Side-chain changes in a minibinder for an AMP-binding enzyme C-terminal domain

The starting design is a 92-residue helical minibinder that rests two helices against its target, the AMP-binding enzyme C-terminal domain-containing protein from an Actinomycetota bacterium. Every structure and outcome described here is computed, and none has been measured.

Target sequence: MAHVDTDGFVWIEGRAGDVINRGGNKIFPGDVEEVLRLSPAVRDAAVVGAPDSRLGEVPVAFFTGRSVGAGDLERLCRDNLVPYKVPVAFHHVGELPRNEAGKVVRADLVSRVSSAEG

Starting design: SRRVREALEYYRLQVEQIGKDIDLLIRLIRAAKRAGDRRRYRLHRRIARREIRLAQEGRRKLAALVPRSRSAALLRRYDRVIASGKRRLAAA

Predicted complex (target, then binder):
């Protein structure tokens, strides 16, 4: 089934639902995830939009693999991305939630960051 | 009229930001090429192509939303950013 309207939710087959809109600047999570995977400590990564009262959304990263400092990952991102695409938080987790097809369920990660908003 | 003024401001800021994004990405592409870092080279090129596509989409939306009499200068700025981005990416 097609996704919702183009302006705030333009993308079809998950592309529109994945895009993070930070104050009008569009961030594609896959680009940030690939940058995170440049680190040898990072096995897997997922980036989601967390609600932000001023900007609408901000990018937040979840990663698996070896423990690595948030400062090191932030520096990696700043070296490879324009500033507004750099995640505001990096969460080291044991595993990423996946569906039966093996695809990361971003909705579960969004739920974690949305409930922490309060 | 208020809708048109808001649209012009939105797209003016968008094309300005995209231009800055492409400038940085071209520098990163060139640095990755000099370092022989094929993984970063390909990554930054993919991101730069995405920025160009965003500019093309922004131009299309602006043209559909705002009469040409009001948007002509901004449309030309989009055209310049897109053309320059494509040329610089091809050369990088």

On the binder's first helix, Gln17, Asp21, Leu24 and Leu28 lie along the target's Tyr84, Val82 and Asn80. On its second, Arg39, Arg40, Leu43 and His44 meet the target's Glu34, Val35, Arg37, Leu38 and Asn80, while Ile47 and Leu54 lie against target Asp31, Lys26 and Phe28. Binder Arg46, Arg50 and Glu51 form salt bridges with target Glu34, Asp31 and Lys85, respectively. Each variant is built on and compared with the working design, the best so far.

1. Problem: How does Leu28Lys/Arg39Trp compare with the starting design? Solution: It ranks far lower, and no reliable binding arrangement emerges. In the start, binder Leu28 rests against target Asn80, while Arg39 touches target Leu38 and hydrogen-bonds to the backbone of Arg37. A charge in place of leucine or a bulky ring in place of arginine could be responsible, but the pair cannot be separated.

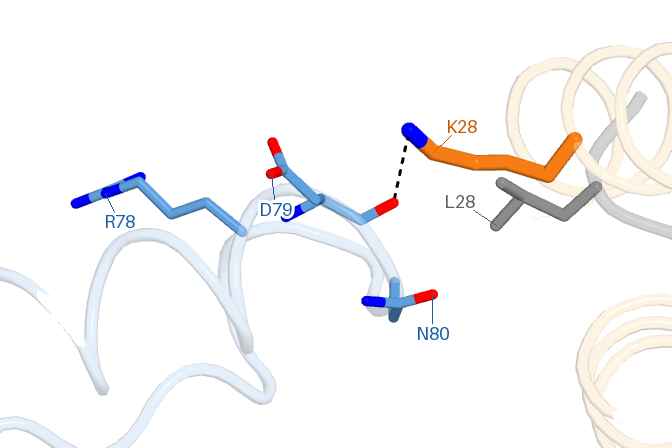
Leu28Lys is shown near target Arg78, Asp79 and Asn80, with the old side chain gray, the new one orange and target residues blue. Throughout, dashed lines are the polar contacts of just the one model drawn; the text follows the consensus of the predictions, so the two can differ.

2. Problem: What happens with Arg50Tyr, on the second helix? Solution: The predicted loss is large, and again the binder cannot be placed with confidence. Arg50 lies against target Phe28 and forms a salt bridge with target Asp31. Tyrosine offers a ring but no positive charge, so the missing bridge is a likely cause.

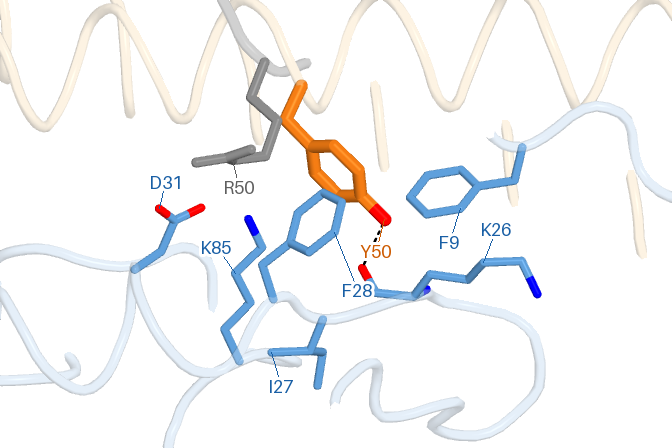
Arg50Tyr is shown with target residues including Phe28 and Asp31.

3. Problem: Where does Asp21His/Glu51Gln place? Solution: It scores far below the working design. Binder Asp21 touches target Val82 and Tyr84 and hydrogen-bonds to Tyr84. His21 leaves Tyr84 for Leu81, Val82 and Lys85, hydrogen-bonding to the last, as the binder moves. Gln51 reduces the salt bridge with target Lys85 to a hydrogen bond. This variant alone cannot apportion the loss.

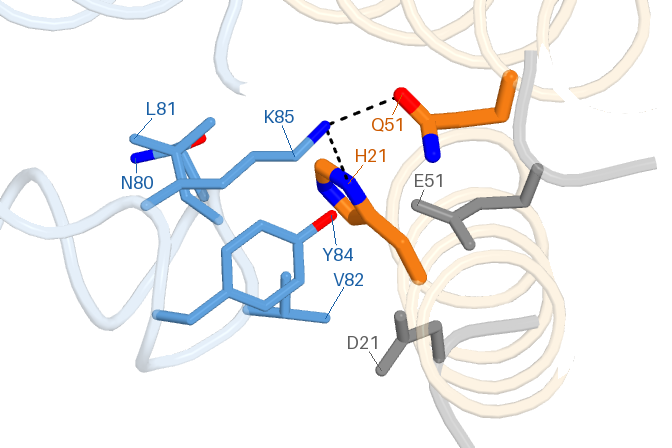
Asp21His/Glu51Gln is shown with target Leu81, Val82, Tyr84 and Lys85.

4. Problem: And Asp21Asn/Glu51Asp, at the same positions? Solution: This variant underperforms in silico. Asn21 keeps the hydrogen bond to target Tyr84 and the contact with Val82, but no longer nestles against Tyr84. The shorter Asp51 still bridges to target Lys85. With the polar links preserved, the cost may lie in their geometry or in the charge removed from binder position 21.

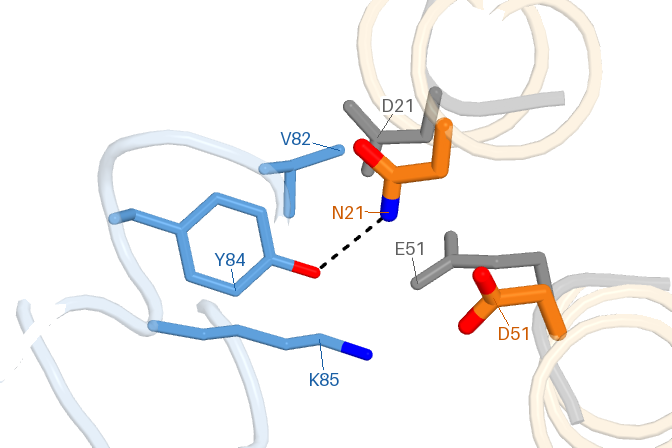
Asp21Asn/Glu51Asp is shown with target Val82, Tyr84 and Lys85.

5. Problem: What does Leu24Met/His44Gln do, with a change on each helix? Solution: It brings a predicted gain and becomes the working design. Binder Leu24 touches only target Val82, whereas the longer, flexible Met24 also reaches Leu81. Gln44 keeps histidine's hydrogen bond to target Asn80 and bonds to that residue's backbone too. Binder Arg50 also settles against target Asp31. Fuller nonpolar contact and added hydrogen bonding are both plausible reasons, and neither change is tested alone.

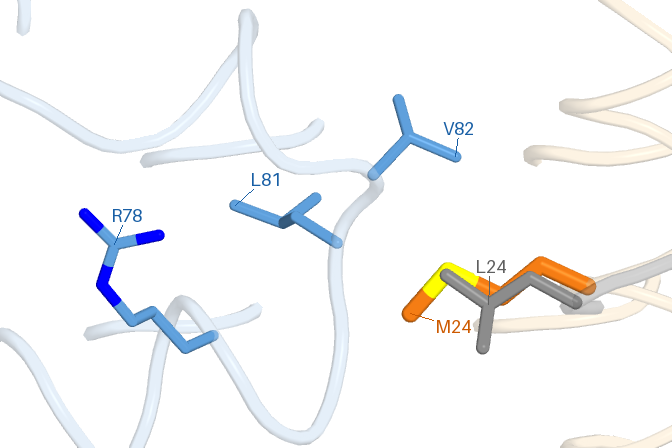
Leu24Met is shown with target Arg78, Leu81 and Val82.

6. Problem: With Met24 and Gln44 in place, how does Arg50Ile fare? Solution: It ranks far lower. The salt bridge to target Asp31 and the contact with Phe28 disappear, and the binder adopts a different arrangement in which Ile50 only grazes target Val35 and Asn80. Neither an aromatic nor an aliphatic replacement serves here, suggesting that arginine's charge and reach help to position the binder.

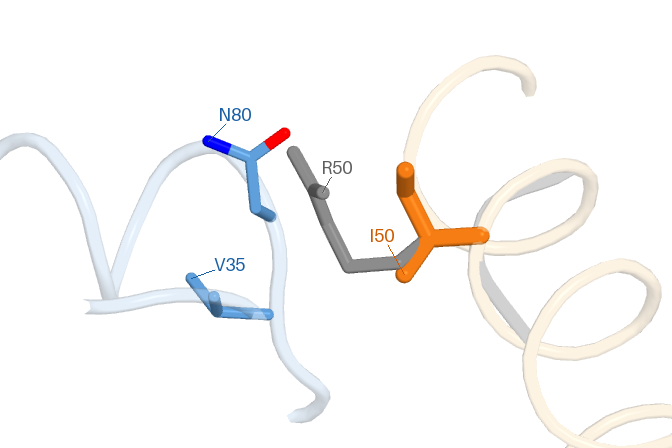
Arg50Ile is shown with target Val35 and Asn80, the old binder superimposed on the new pose.

7. Problem: What is the effect of Leu28His, on the first helix? Solution: The result is a predicted loss. Binder His28 rests against target Asn80 just as leucine does, so the contacts do not explain it. Histidine is more polar and less inclined to form a helix, and either property could matter.

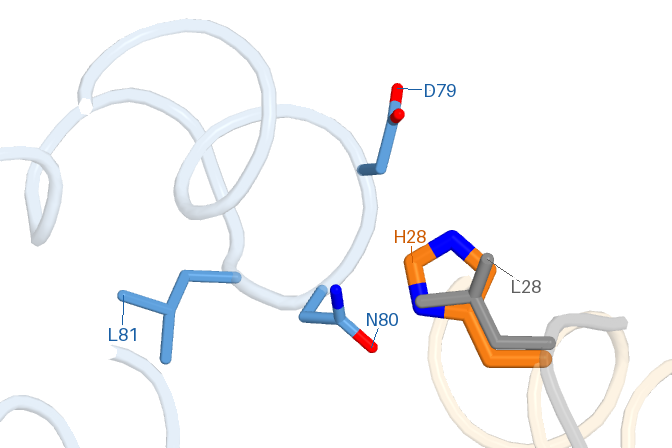
Leu28His is shown with target Asp79, Asn80 and Leu81.

8. Problem: How does the second helix take Ile47Arg? Solution: The variant underperforms badly in silico. Ile47 sits against target Asp31, but Arg47 goes instead to Glu34 and hydrogen-bonds to the backbone of Asn80. The binder is displaced: despite new contacts along its first helix, Asp21, Leu43 and Arg50 lose their packing against target Tyr84, Val35 and Phe28, respectively. A long, charged side chain seems to fit poorly at this central position.

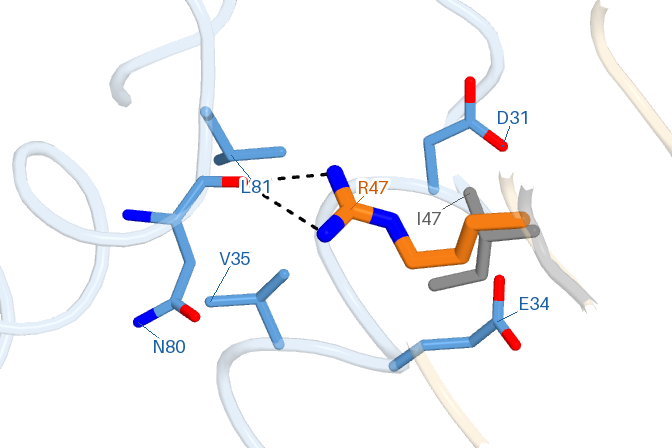
Ile47Arg is shown with target Asp31, Glu34 and Asn80, the old binder overlaid on the new pose.

9. Problem: What does Glu51Gln do by itself? Solution: It scores about level with the working design and is not kept. The binder moves somewhat, and a hydrogen bond to target Lys85 replaces the salt bridge, apparently an adequate substitute. This points to Asp21His as the main liability in variant 3, although that variant was built on the starting design.

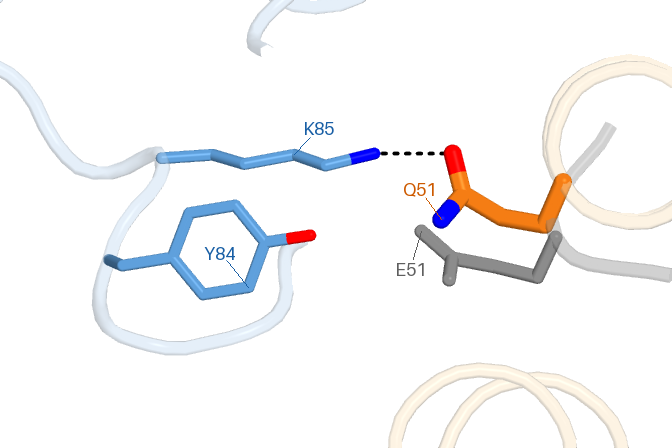
Glu51Gln is shown with target Tyr84 and Lys85.

10. Problem: What follows from Arg46Pro? Solution: It scores below the working design. Binder Arg46 forms a salt bridge with target Glu34, while Pro46 has no lasting contact with the target, and the binder's placement changes. Proline also lacks the backbone hydrogen that a helix needs, so the loss may reflect a strained helix as well as the missing bridge.

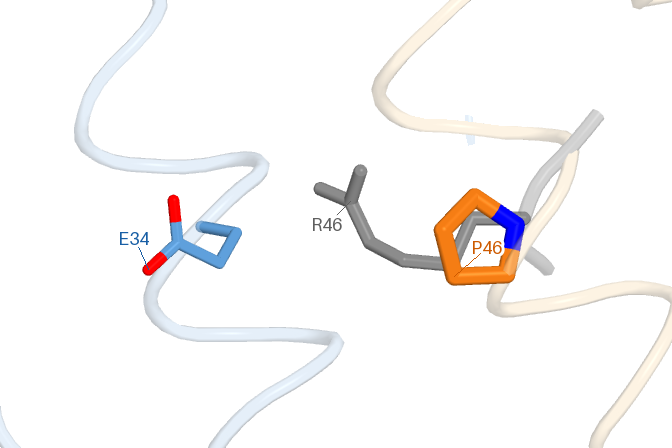
Arg46Pro is shown with target Glu34.

11. Problem: How does Asp21Phe/Leu54Gln rank? Solution: It ranks far lower. Phe21 lies against target Val82, Pro83 and Tyr84 but cannot make aspartate's hydrogen bond to Tyr84. Gln54 trades leucine's packing against target Lys26 for hydrogen bonds to Asn25 and the Lys26 backbone. The binder resettles, gaining contacts elsewhere but separating Gln17 from target Tyr84 and Leu43 from target Leu38. Either change could contribute.

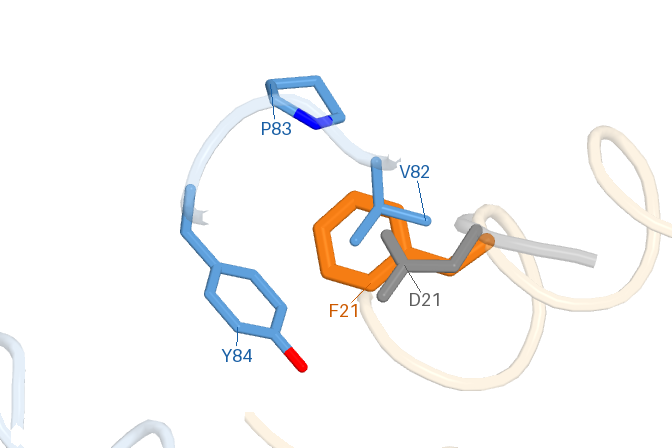
Asp21Phe is shown with target Val82, Pro83 and Tyr84.

12. Problem: What comes of Arg40Lys/Glu51Ile, both on the second helix? Solution: The pair gives a predicted loss. Lys40 still touches target Leu38 but lacks arginine's hydrogen bond to Asn80, and Ile51 merely brushes target Lys85. Unlike glutamine, isoleucine offers that lysine no polar partner. Either missing link might explain the result, which a new hydrogen bond from binder Tyr10 to target Lys26 does not offset.

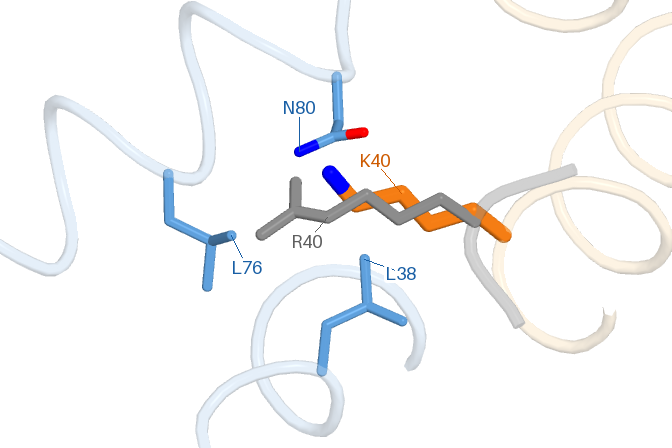
Arg40Lys is shown with target Leu38, Leu76 and Asn80.

13. Problem: Where does Asp21Tyr/Lys61Tyr stand? Solution: It scores far below the working design. Binder Lys61 sits near the like charge of target Lys26, whereas Tyr61 lies against target Val4, Gly8, Phe9 and Val10. Tyr21 covers target Val82, Pro83 and Tyr84 without the hydrogen bond to Tyr84, and the binder moves. Broader contact does not ensure a better prediction.

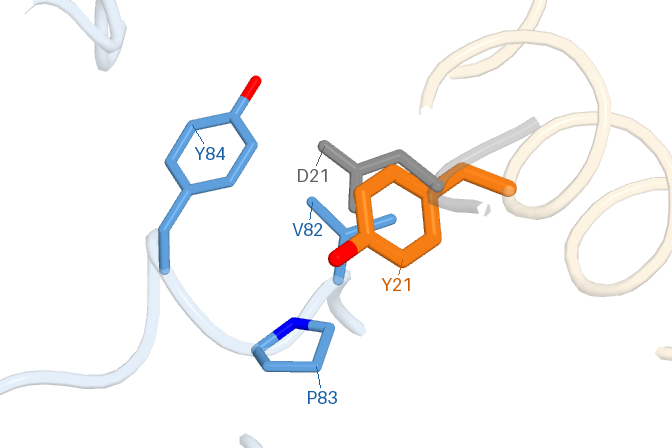
Asp21Tyr is shown with target Val82, Pro83 and Tyr84.

14. Problem: And Asp21Tyr alone? Solution: It too shows a large predicted loss. Tyr21 makes the same contacts, the hydrogen bond to target Tyr84 is again absent, and binder Gln17 loses Tyr84 as the helices move. This change is enough to account for variant 13, leaving the value of Lys61Tyr unknown. Every variant with a ring at binder position 21 loses that bond and ranks far lower, suggesting a site for a small hydrogen-bond acceptor.

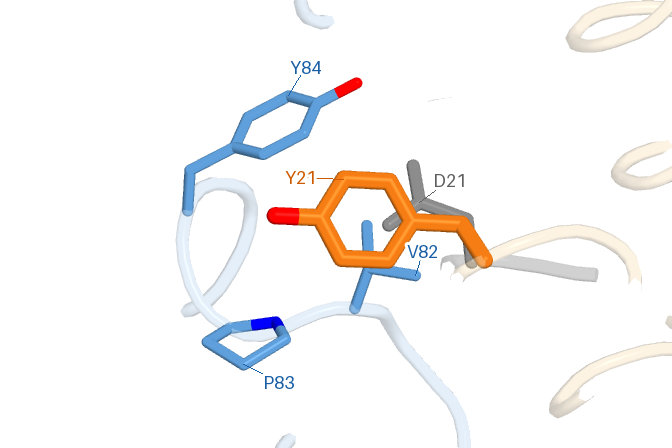
The single change Asp21Tyr is shown with target Val82, Pro83 and Tyr84.

15. Problem: What does Ile47Asn/Leu54Lys do? Solution: It underperforms in silico. Asn47 gives up isoleucine's firm contact with target Asp31 for glancing ones, and Lys54 leaves target Lys26 to hydrogen-bond to Asn25. As the binder moves, Leu43 loses target Leu38, Gln44 its side-chain bond to target Asn80, and Glu51 its bridge to target Lys85. Removing nonpolar bulk may loosen the second helix's fit, though the individual effects are unknown.

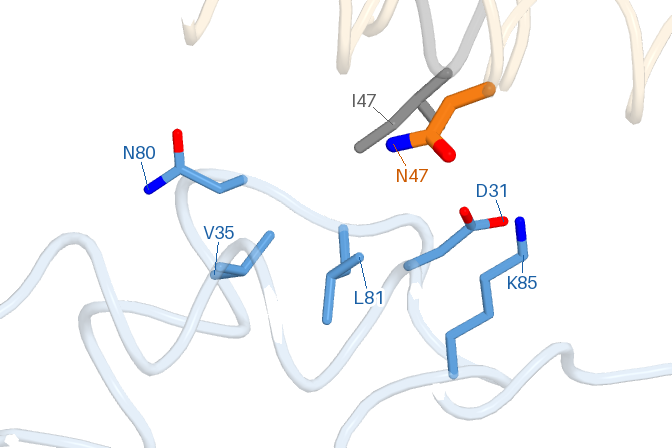
Ile47Asn is shown with target Asp31, Val35, Asn80, Leu81 and Lys85.

16. Problem: How does Leu54Phe compare? Solution: It ranks about the same and is not carried forward. Phe54 keeps leucine's contact with target Lys26 and adds target Phe28, while a change in placement takes binder Lys61 away from Lys26. Both look helpful, so the contacts leave the tie unexplained. The position evidently tolerates a larger nonpolar group.

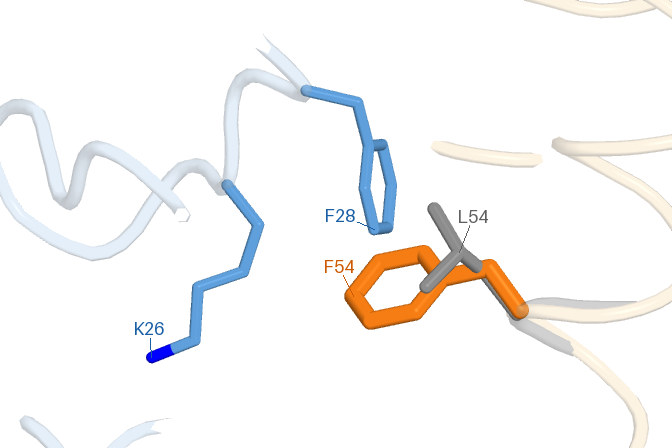
Leu54Phe is shown with target Lys26 and Phe28, the old binder superimposed on the new pose.

17. Problem: What is the effect of Leu28Phe? Solution: It outperforms the working design in silico and replaces it. Where leucine touches only target Asn80, the binder's Phe28 spreads across Asp79, Asn80 and Leu81. Binder Met24 meanwhile exchanges target Leu81 for Pro83. Since histidine here scores below leucine, the benefit probably comes from a broad nonpolar face and not simply from having a ring.

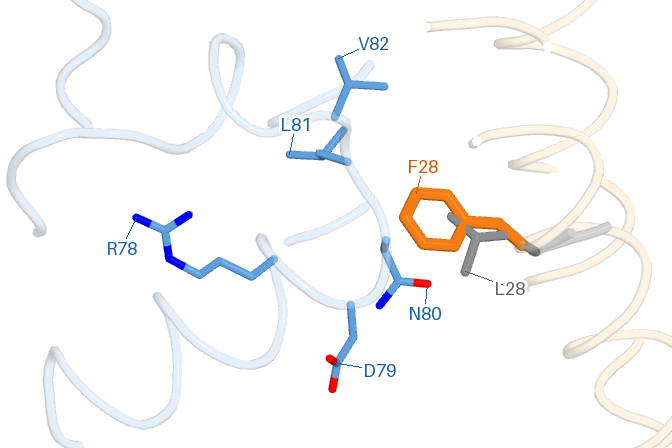
Leu28Phe is shown with target Asp79, Asn80, Leu81 and their neighbors.

The best design overall carries Leu24Met/Leu28Phe/His44Gln. It ranks far higher than the start, and its interface is predicted with confidence.

Final design: SRRVREALEYYRLQVEQIGKDIDMLIRFIRAAKRAGDRRRYRLQRRIARREIRLAQEGRRKLAALVPRSRSAALLRRYDRVIASGKRRLAAA

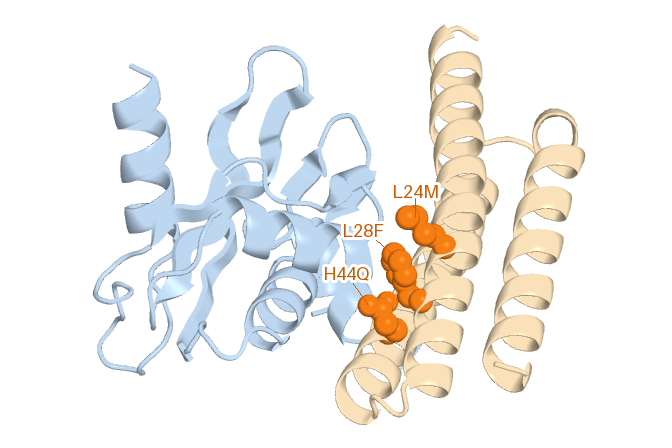
The whole final complex is shown with the target pale blue, the binder pale orange and the side chains that differ from the start as orange spheres.

What does this target want from a binder? The predictions favor keeping Arg50, which pairs with target Asp31 and lies against target Phe9 and Phe28, and Asp21, which hydrogen-bonds to target Tyr84. They favor nonpolar cover over the target's stretch from Asp79 to Pro83, supplied by phenylalanine at binder position 28 and methionine at 24. The methionine's support comes only in combination with Gln44, which bonds to the backbone of target Asn80.

Along the second helix, the predictions favor retaining the compact, nonpolar Ile47, with leucine or phenylalanine at 54 and glutamate or glutamine at 51 facing target Lys85. Arg39, Arg40 and Leu43 cover target Leu38, though none is tested alone. The binder changes to avoid, by these predictions, are rings at 21, tyrosine or isoleucine at 50, arginine at 47, histidine at 28 and proline at 46.